# A nanobody against a LysR family regulator

The starting design is a 114-residue nanobody, modelled with its binding loops against a largely helical surface of a LysR family transcriptional regulator from the Klebsiella/Raoultella group. The target sequence may be just one domain of that protein. All structures and outcomes here come from a predictive model, and none is a laboratory measurement.

Target: MDIKQLKYLIALDQTRHFGQAAAACHITQPTLSMRIRNLEEELNLTLIQRGQRFEGFTPEGERILAWARAVLAAHDGPGGRGGHLSRADGRPAAGRYGAAGEPQSDAVD

Starting nanobody: QVQLVESGGGLVQVGGSLRLSCVVSGSTLSAFLMGWYRQAPGKRREMVADIFSDGSTRYAGSVKGRFTISRDNAKKTSYLQMNNVKPEDTGVYYCRLLASLLYWGQGTQVTVSS

The predicted pose of the binder on its target:
């Protein structure tokens, strides 16, 4: 699982529309849907209610949204700001636990 | 670093009981989800039980009514109470934690004997 999947989930919450969320994230709608499904499979949870269109989040989805917002707030927080006003995309802060390497299993550190 | 340490595994008779513990060591912001998975030889790892920070629980159908997950936030511990165990409950039990990341324990062996 990676930080972009959490951003996609939050964009879907903000827009309430698969196509608009994808556009906001600069990806295709099939890619957005696939990345969210991959997150659901990794967590073994159903997060969104699917139909022909976005129909809301499940109760588990609402809890995971709260988790995703907390993770992003910590990830994009003061560590990444350190003197780089124009680089708020979280690249260094996003990967502070081996940013150039494999995903980290550690908590905040 | 965050580590998950399972304990309480071992040999148990069919129909017996066993309690597994998972202690979270290290610093973590919050435990949004704690859970237990298991893997029998030659099978995929499967969900057993989850408990969210709000106390909501989920169970696999095969363990519902027999197993109970609980958590003690002060001790940073989740528990899996296994009652009326069956041979199919044999496997390696892994705890998981969703906090800043998704963390897994090393696993503890449970063997149900007749």
């Amino acid at each position: 699982m990676d930080i972009k999947q959490l951003k996609y989930l939050i964009a879907l919450d903000q827009t309430r529309h698969f196509g608009q969320a994808a556009a906001a994230c600069h990806i295709t709608q099939p890619t957005l849907s696939m990345r969210i499904r991959n997150l659901e499979e990794e967590l073994n949870l159903t997060l969104i209610q699917r139909g022909q269109r976005f129909e809301g989040f499940t109760p588990e989805g609402e809890r995971i949204l709260a988790w995703a917002r907390a993770v992003l707030a910590a990830h994009d927080g003061p560590g990444g700001r350190g003197g780089h006003l124009s680089r708020a995309d979280g690249r260094p802060a996003a990967g502070r636990y081996g940013a150039a390497g494999e995903p980290q299993s550690d908590a905040v550190d | 670093q965050v580590q998950l340490v399972e304990s309480g595994g071992g040999l148990v008779q069919v129909g017996g009981s066993l309690r597994l513990s998972c202690v979270v060591s290290g610093s973590t912001l919050s435990a949004f989800l704690m859970g237990w998975y298991r893997q029998a030889p030659g099978k995929r790892r499967e969900m057993v039980a989850d408990i969210f920070s709000d106390g909501s629980t989920r169970y696999a159908g095969s363990v519902k009514g027999r197993f109970t997950i609980s958590r003690d936030n002060a001790k940073k511990t989740s528990y899996l109470q296994m009652n009326n165990v069956k041979p199919e409950d044999t496997g390696v039990y892994y705890c998981r934690l969703l906090a800043s990341l998704l963390y897994w324990g090393q696993g503890t062996q449970v063997t149900v004997s007749s």

Residues are numbered sequentially along each chain, without an antibody numbering scheme.

In CDR1, Phe32 rests against target Trp67 and Ala70. In CDR2, Phe52 lies on target Leu45, Glu60 and Arg63. That arginine also forms a salt bridge with the nanobody's Asp54 and a hydrogen bond with its Ser56. Nanobody Arg58 leans on target Leu45 and hydrogen-bonds to the backbone of target Asn44, a residue also bonded to Tyr37 of the framework.

In CDR3, Arg96 hydrogen-bonds to the backbone of target Leu43, and Leu98 sits against target Leu43 and Trp67. The backbone of Ala99 bonds to the same tryptophan, while Leu102 meets target Met1.

Each mutant carries one nanobody substitution and is compared with the parent, meaning the best design so far.

## CDR1 and CDR3

Q: What happens when Phe32 changes to Ile in CDR1?

A: The mutant scores about level with the parent and is not kept. Phenylalanine touches both Trp67 and Ala70 on the target, whereas isoleucine, in a shifted pose, holds only Trp67. A branched hydrophobic side chain apparently covers the tryptophan well enough without an aromatic ring.

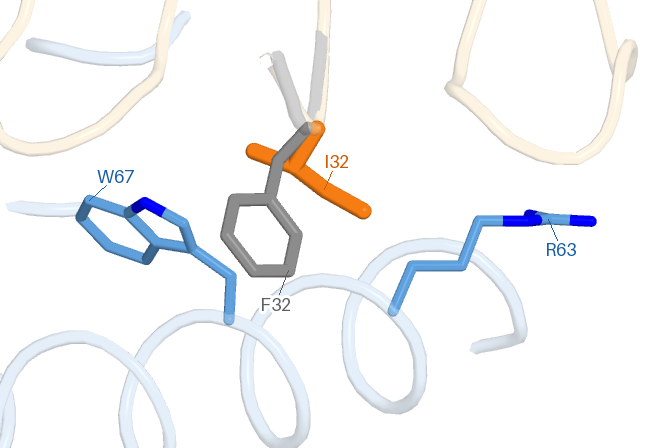
Phe32 to Ile near target Arg63 and Trp67, with the old binder laid onto the new pose, the old side chain in gray, the new one in orange and target residues in blue. Dashes in these pictures mark polar contacts in a single prediction; the description keeps to bonds found in a majority of the models.

Q: How does Ser100 to Pro, in CDR3, compare?

A: It is predicted to destabilize the complex, so the parent stays. Serine only grazes target Val71. Proline settles against target Trp67, the pose moves, and nanobody Leu98 picks up target Met1. However, the backbone hydrogen bond from nanobody Ala99 to Trp67 disappears. Proline restricts the shape of the backbone, and it may pull its neighbour out of bonding position at a cost the added packing cannot repay.

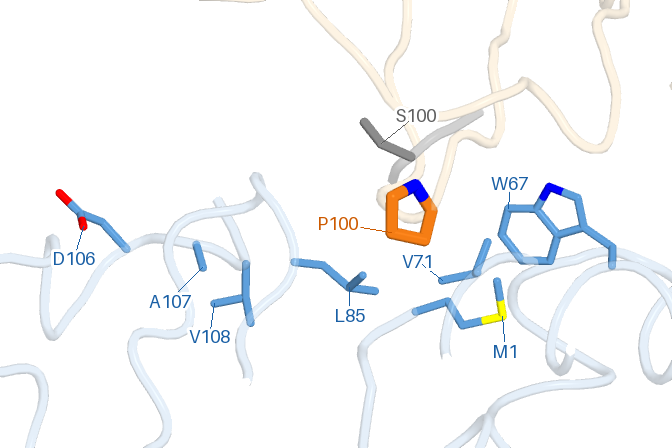
Ser100 to Pro, with target residues including Met1, Trp67 and Val71.

Q: What does Leu29 to Trp do in CDR1?

A: Predicted binding is essentially unchanged, and leucine is retained. The pose shifts, but neither side chain makes lasting contact with the target. A large aromatic ring seems to offer little when it has no surface to rest on.

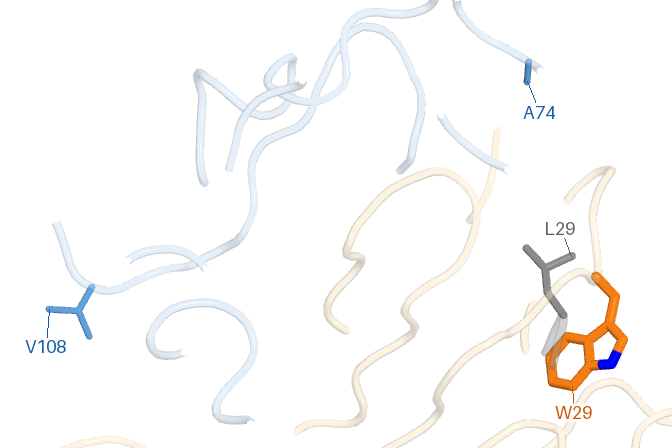
Leu29 to Trp, with target Ala74 and Val108.

Q: And Leu101 to Lys, in CDR3?

A: This mutant is more likely to bind, by the model, and becomes the new parent. The pose shifts, yet neither leucine nor lysine touches the target consistently, so the contacts do not explain the gain. Lysine generally suits a water-exposed position better than leucine does, but that is only a guess at the cause.

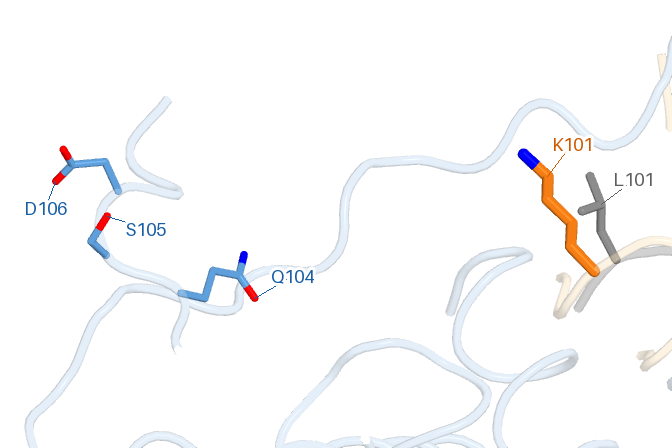
Leu101 to Lys, with target Gln104, Ser105 and Asp106.

## CDR2 and the neighbouring CDR1

Q: With Lys101 in place, what comes of Phe52 to Thr?

A: The mutant scores far below the parent and is dropped. Phenylalanine spans target Leu45, Glu60 and Arg63, and with threonine the model cannot place the nanobody reliably. Even charged residues such as glutamate and arginine have nonpolar stems that a flat ring can lie on. Threonine is probably too small and polar to cover that patch.

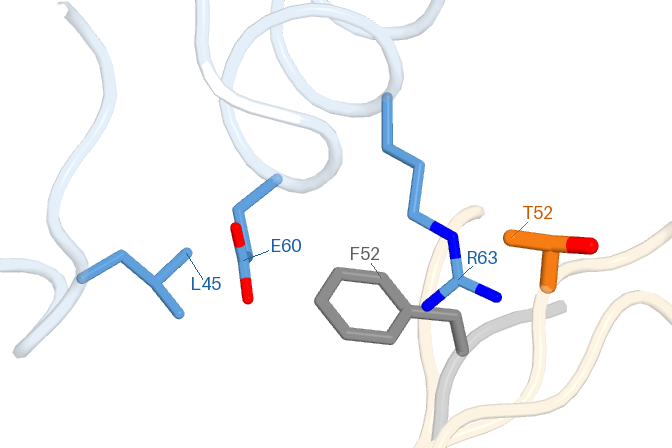
Phe52 to Thr, with target Leu45, Glu60 and Arg63.

Q: What is the effect of Ser30 to Asn in CDR1?

A: The model sees no real difference, and serine stays. Both residues are small and polar, and neither holds a stable contact with the target, so the exchange appears to leave the interface as it is.

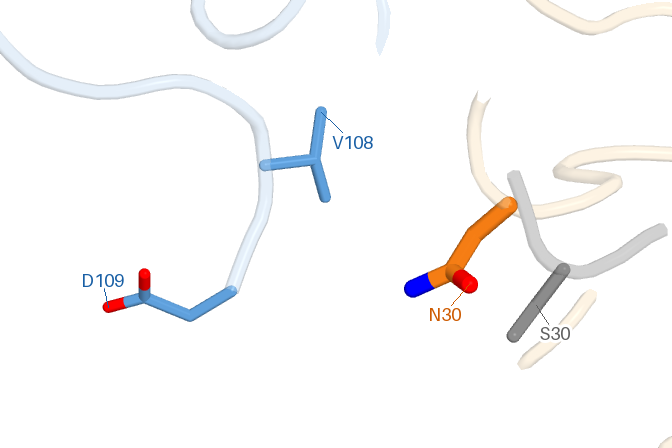
Ser30 to Asn, with target Val108 and Asp109.

Q: How does Ser56 to Ala fare in CDR2?

A: The substitution is predicted to stabilize the complex, and it joins Lys101 in the parent. Serine hydrogen-bonds to target Arg63, while alanine merely brushes it, so the contacts alone do not account for the improvement. The bond may be worth little because water can replace it and nanobody Asp54 already pairs with the arginine. A hydrogen bond in a model is not necessarily one that a design needs.

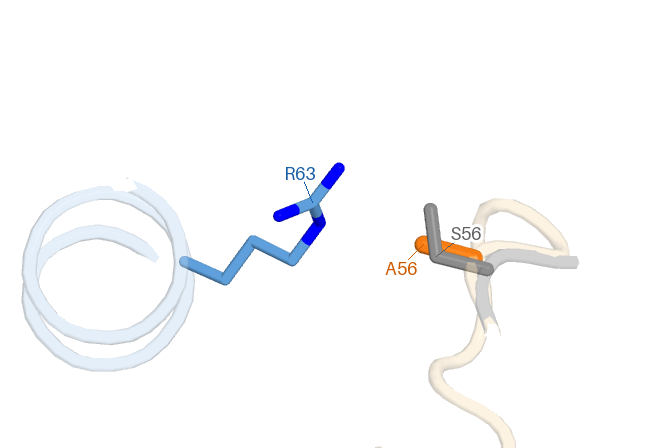
Ser56 to Ala beside target Arg63.

## Around target Trp67 and Arg63

Q: What follows from Leu98 to Val in CDR3?

A: By the model, this mutant is less likely to bind, and it is set aside. Leucine bridges target Leu43 and Trp67. The shorter valine keeps Leu43 and meets target Met1, but lets go of the tryptophan.

Other contacts rearrange as well. The nanobody's Ser30 gains a backbone hydrogen bond to target Trp67, and its Phe32 reaches target Leu45. Meanwhile its Arg58 comes off Leu45 and its Ala99 loses the bond to Trp67. Hydrophobic character alone seems insufficient at position 98, where leucine's reach may help seat the loop.

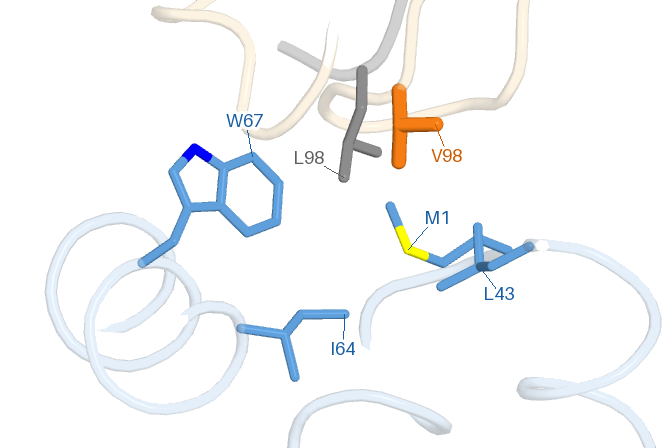
Leu98 to Val among target Met1, Leu43, Ile64 and Trp67.

Q: Where does Asp54 to Tyr, in CDR2, leave the design?

A: It falls far below the parent in the prediction and goes no further. Aspartate lies against target Arg63 and forms a salt bridge with it, while the tyrosine mutant has no dependable pose. Losing the negative charge is a likely cause, although the bulk of the ring could also matter, and this substitution cannot separate the two.

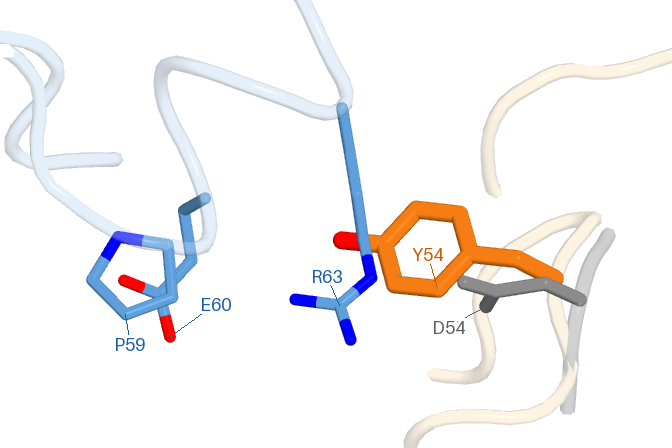
Asp54 to Tyr near target Pro59, Glu60 and Arg63, with the mutant laid onto the earlier design's pose.

Q: What does Ser100 to Pro do in the parent that carries Lys101 and Ala56?

A: Here it is predicted to destabilize the complex severely, and it is rejected. Serine lightly touches target Trp67 and Val71, and proline presses more firmly on Trp67. Once again, nanobody Ala99 loses its backbone hydrogen bond to the tryptophan. The same loss in both backgrounds supports the idea that this loop's shape matters more than extra packing at position 100.

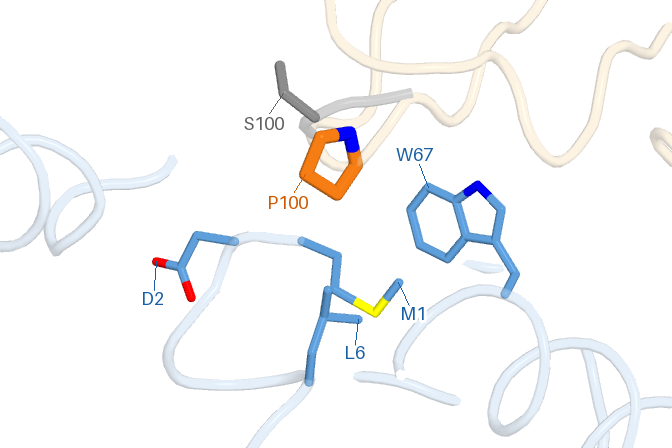
Ser100 to Pro near target Met1, Asp2, Leu6 and Trp67, with the old binder laid onto the new pose.

Q: And Ser30 to Asn, on this same parent?

A: The two designs score much alike, so nothing is carried forward. As before, position 30 has no persistent contact with the target, whether it holds serine or asparagine.

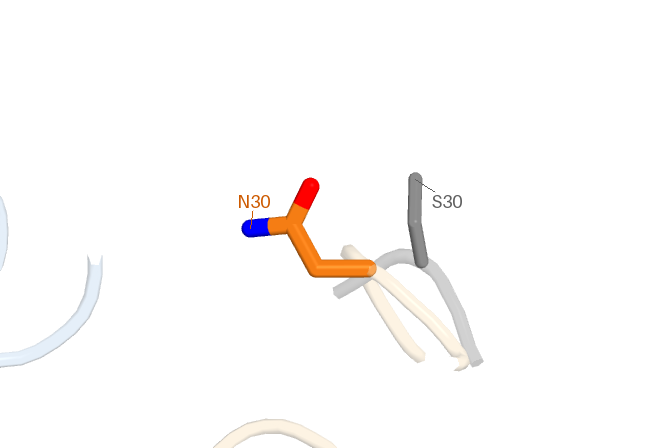
Ser30 to Asn, with the old binder laid onto the new pose and no target residue near enough to draw.

## The patch around target Leu43, Asn44 and Leu45

Q: What happens with Arg58 to Lys in CDR2?

A: The mutant scores below the parent, which keeps its arginine. Arginine hydrogen-bonds to the backbone of target Asn44 and lies along target Leu45, while lysine only skims Asn44. Since both are positive, the difference probably comes from reach and shape. Arginine is longer and ends in a flat group that can donate hydrogen bonds while resting on a nonpolar neighbour.

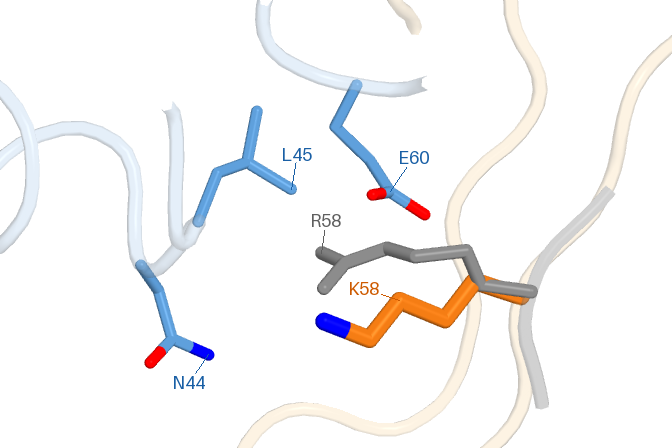
Arg58 to Lys, with target Asn44, Leu45 and Glu60.

Q: How does the model judge Leu98 to Lys?

A: It finds the mutant much less likely to bind, and leucine remains. The packing against target Leu43 and Trp67 gives way to a complex too uncertain to read. Lysine would bring a charge between those hydrophobic side chains, where shedding its water should be costly. Together with the valine result, this suggests that the position needs both nonpolar chemistry and enough length.

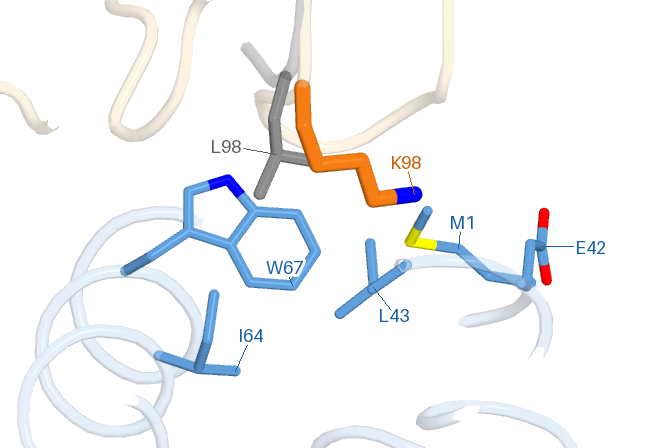
Leu98 to Lys near target Met1, Glu42, Leu43, Ile64 and Trp67, with the mutant laid onto the earlier design's pose.

Q: What about Phe52 to Glu?

A: A large destabilization is predicted, and the substitution is discarded. No trustworthy pose emerges to replace the ring's contacts with target Leu45, Glu60 and Arg63. Glutamate might in principle pair with Arg63, but it would also sit near the like charge of Glu60. Because uncharged threonine also fares badly, the missing nonpolar surface is the simpler explanation.

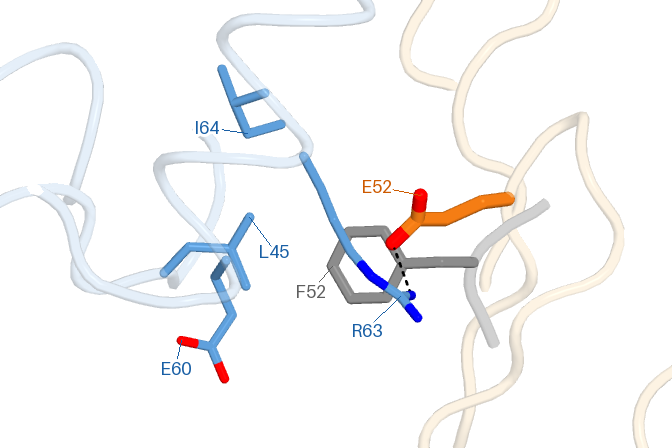
Phe52 to Glu, with target Leu45, Glu60, Arg63 and Ile64.

## CDR3 and CDR2 on the target's helices

Q: What does Ala99 to Ile change in CDR3?

A: The predicted likelihood of binding hardly moves, and the parent stands. Isoleucine keeps the backbone hydrogen bond to target Trp67, and nanobody Leu102 gains contact with target Leu43. Because the bond comes from the main chain, position 99 can apparently take a larger side chain without disturbing it.

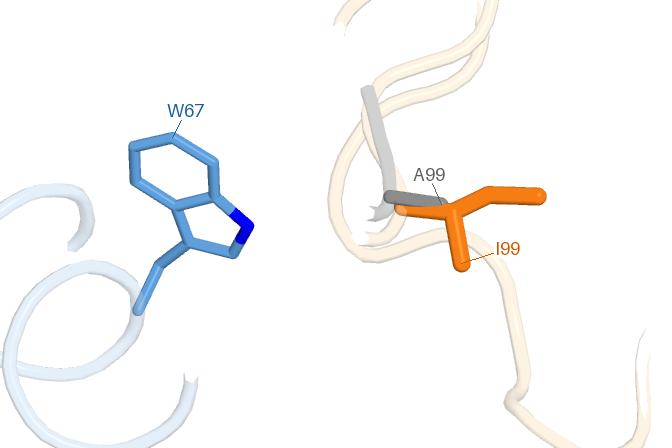
Ala99 to Ile beside target Trp67.

Q: How does Arg96 to Leu, also in CDR3, turn out?

A: This one scores well below the parent, a large drop, and is not adopted. Arginine hydrogen-bonds to the backbone of target Leu43, whereas leucine has no side-chain donor and finds no steady contact. The pose shifts, and framework Tyr37 loses its hydrogen bond to target Asn44. The arginine may therefore help position the neighbouring framework as well as making its own bond.

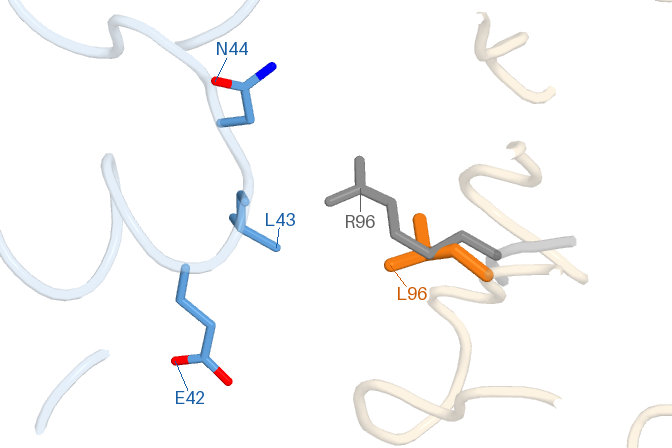
Arg96 to Leu, with target Glu42, Leu43 and Asn44.

Q: What results from Phe52 to Gly?

A: The mutant is far less likely to bind, by the model, so phenylalanine is kept. Glycine has no side chain to lay on target Leu45, Glu60 and Arg63, and the nanobody's placement becomes uncertain. Added flexibility could contribute, but what glycine shares with threonine and glutamate is the lack of a broad hydrophobic face.

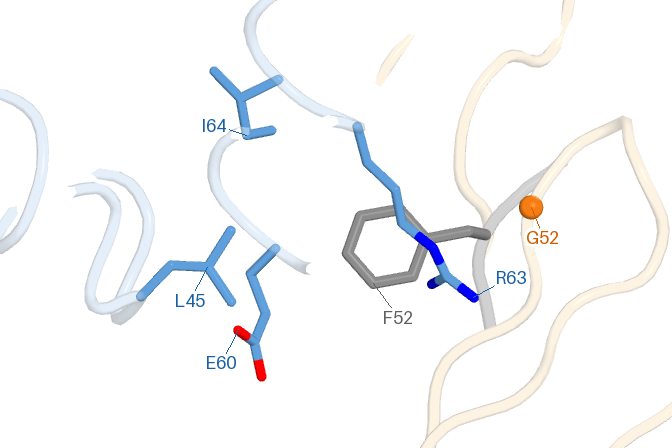
Phe52 to Gly, with target Leu45, Glu60, Arg63 and Ile64.

## The resulting complex

The best design overall carries Leu101 to Lys and Ser56 to Ala. It scores far above the starting nanobody, though the model is only moderately confident of its interface.

Final nanobody: QVQLVESGGGLVQVGGSLRLSCVVSGSTLSAFLMGWYRQAPGKRREMVADIFSDGATRYAGSVKGRFTISRDNAKKTSYLQMNNVKPEDTGVYYCRLLASKLYWGQGTQVTVSS

Most of the original contacts persist, and neither new side chain makes a firm one of its own. Nanobody Phe32 now lies against target Arg63, Ile64 and Trp67, while the contact between nanobody Leu102 and target Met1 is no longer a steady feature.

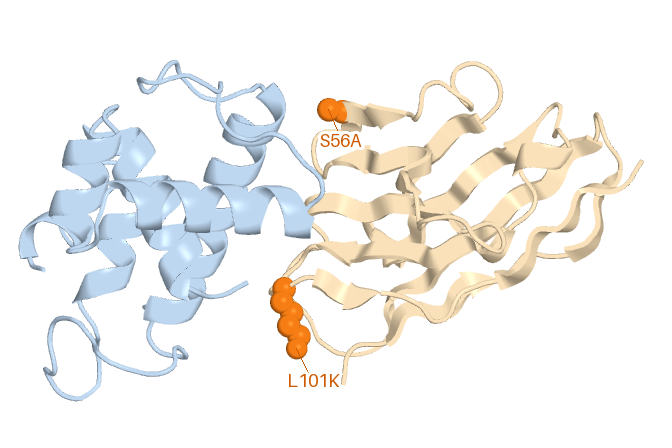
The whole final complex, with the target in pale blue, the nanobody in pale orange and the side chains that differ from the start as orange spheres.

## What this target wants

The predictions favor well-fitted hydrophobic side chains at nanobody positions 52 and 98: phenylalanine across target Leu45, Glu60 and Arg63, and leucine between target Leu43 and Trp67. Around them they favor Asp54 paired with target Arg63, and arginines at 58 and 96 reaching the backbone of target Asn44 and Leu43. The better designs also preserve the hydrogen bonds from nanobody Tyr37 to target Asn44 and from the backbone of nanobody residue 99 to target Trp67.

The model prefers alanine to serine at nanobody position 56 and lysine to leucine at 101, for reasons the contacts leave open. It tolerates isoleucine at 32 or 99, tryptophan at 29 and asparagine at 30, without a clear gain.

On the nanobody, the predictions argue against small or charged residues at 52, a shorter or charged side chain at 98, tyrosine at 54, lysine at 58, leucine at 96 and proline at 100.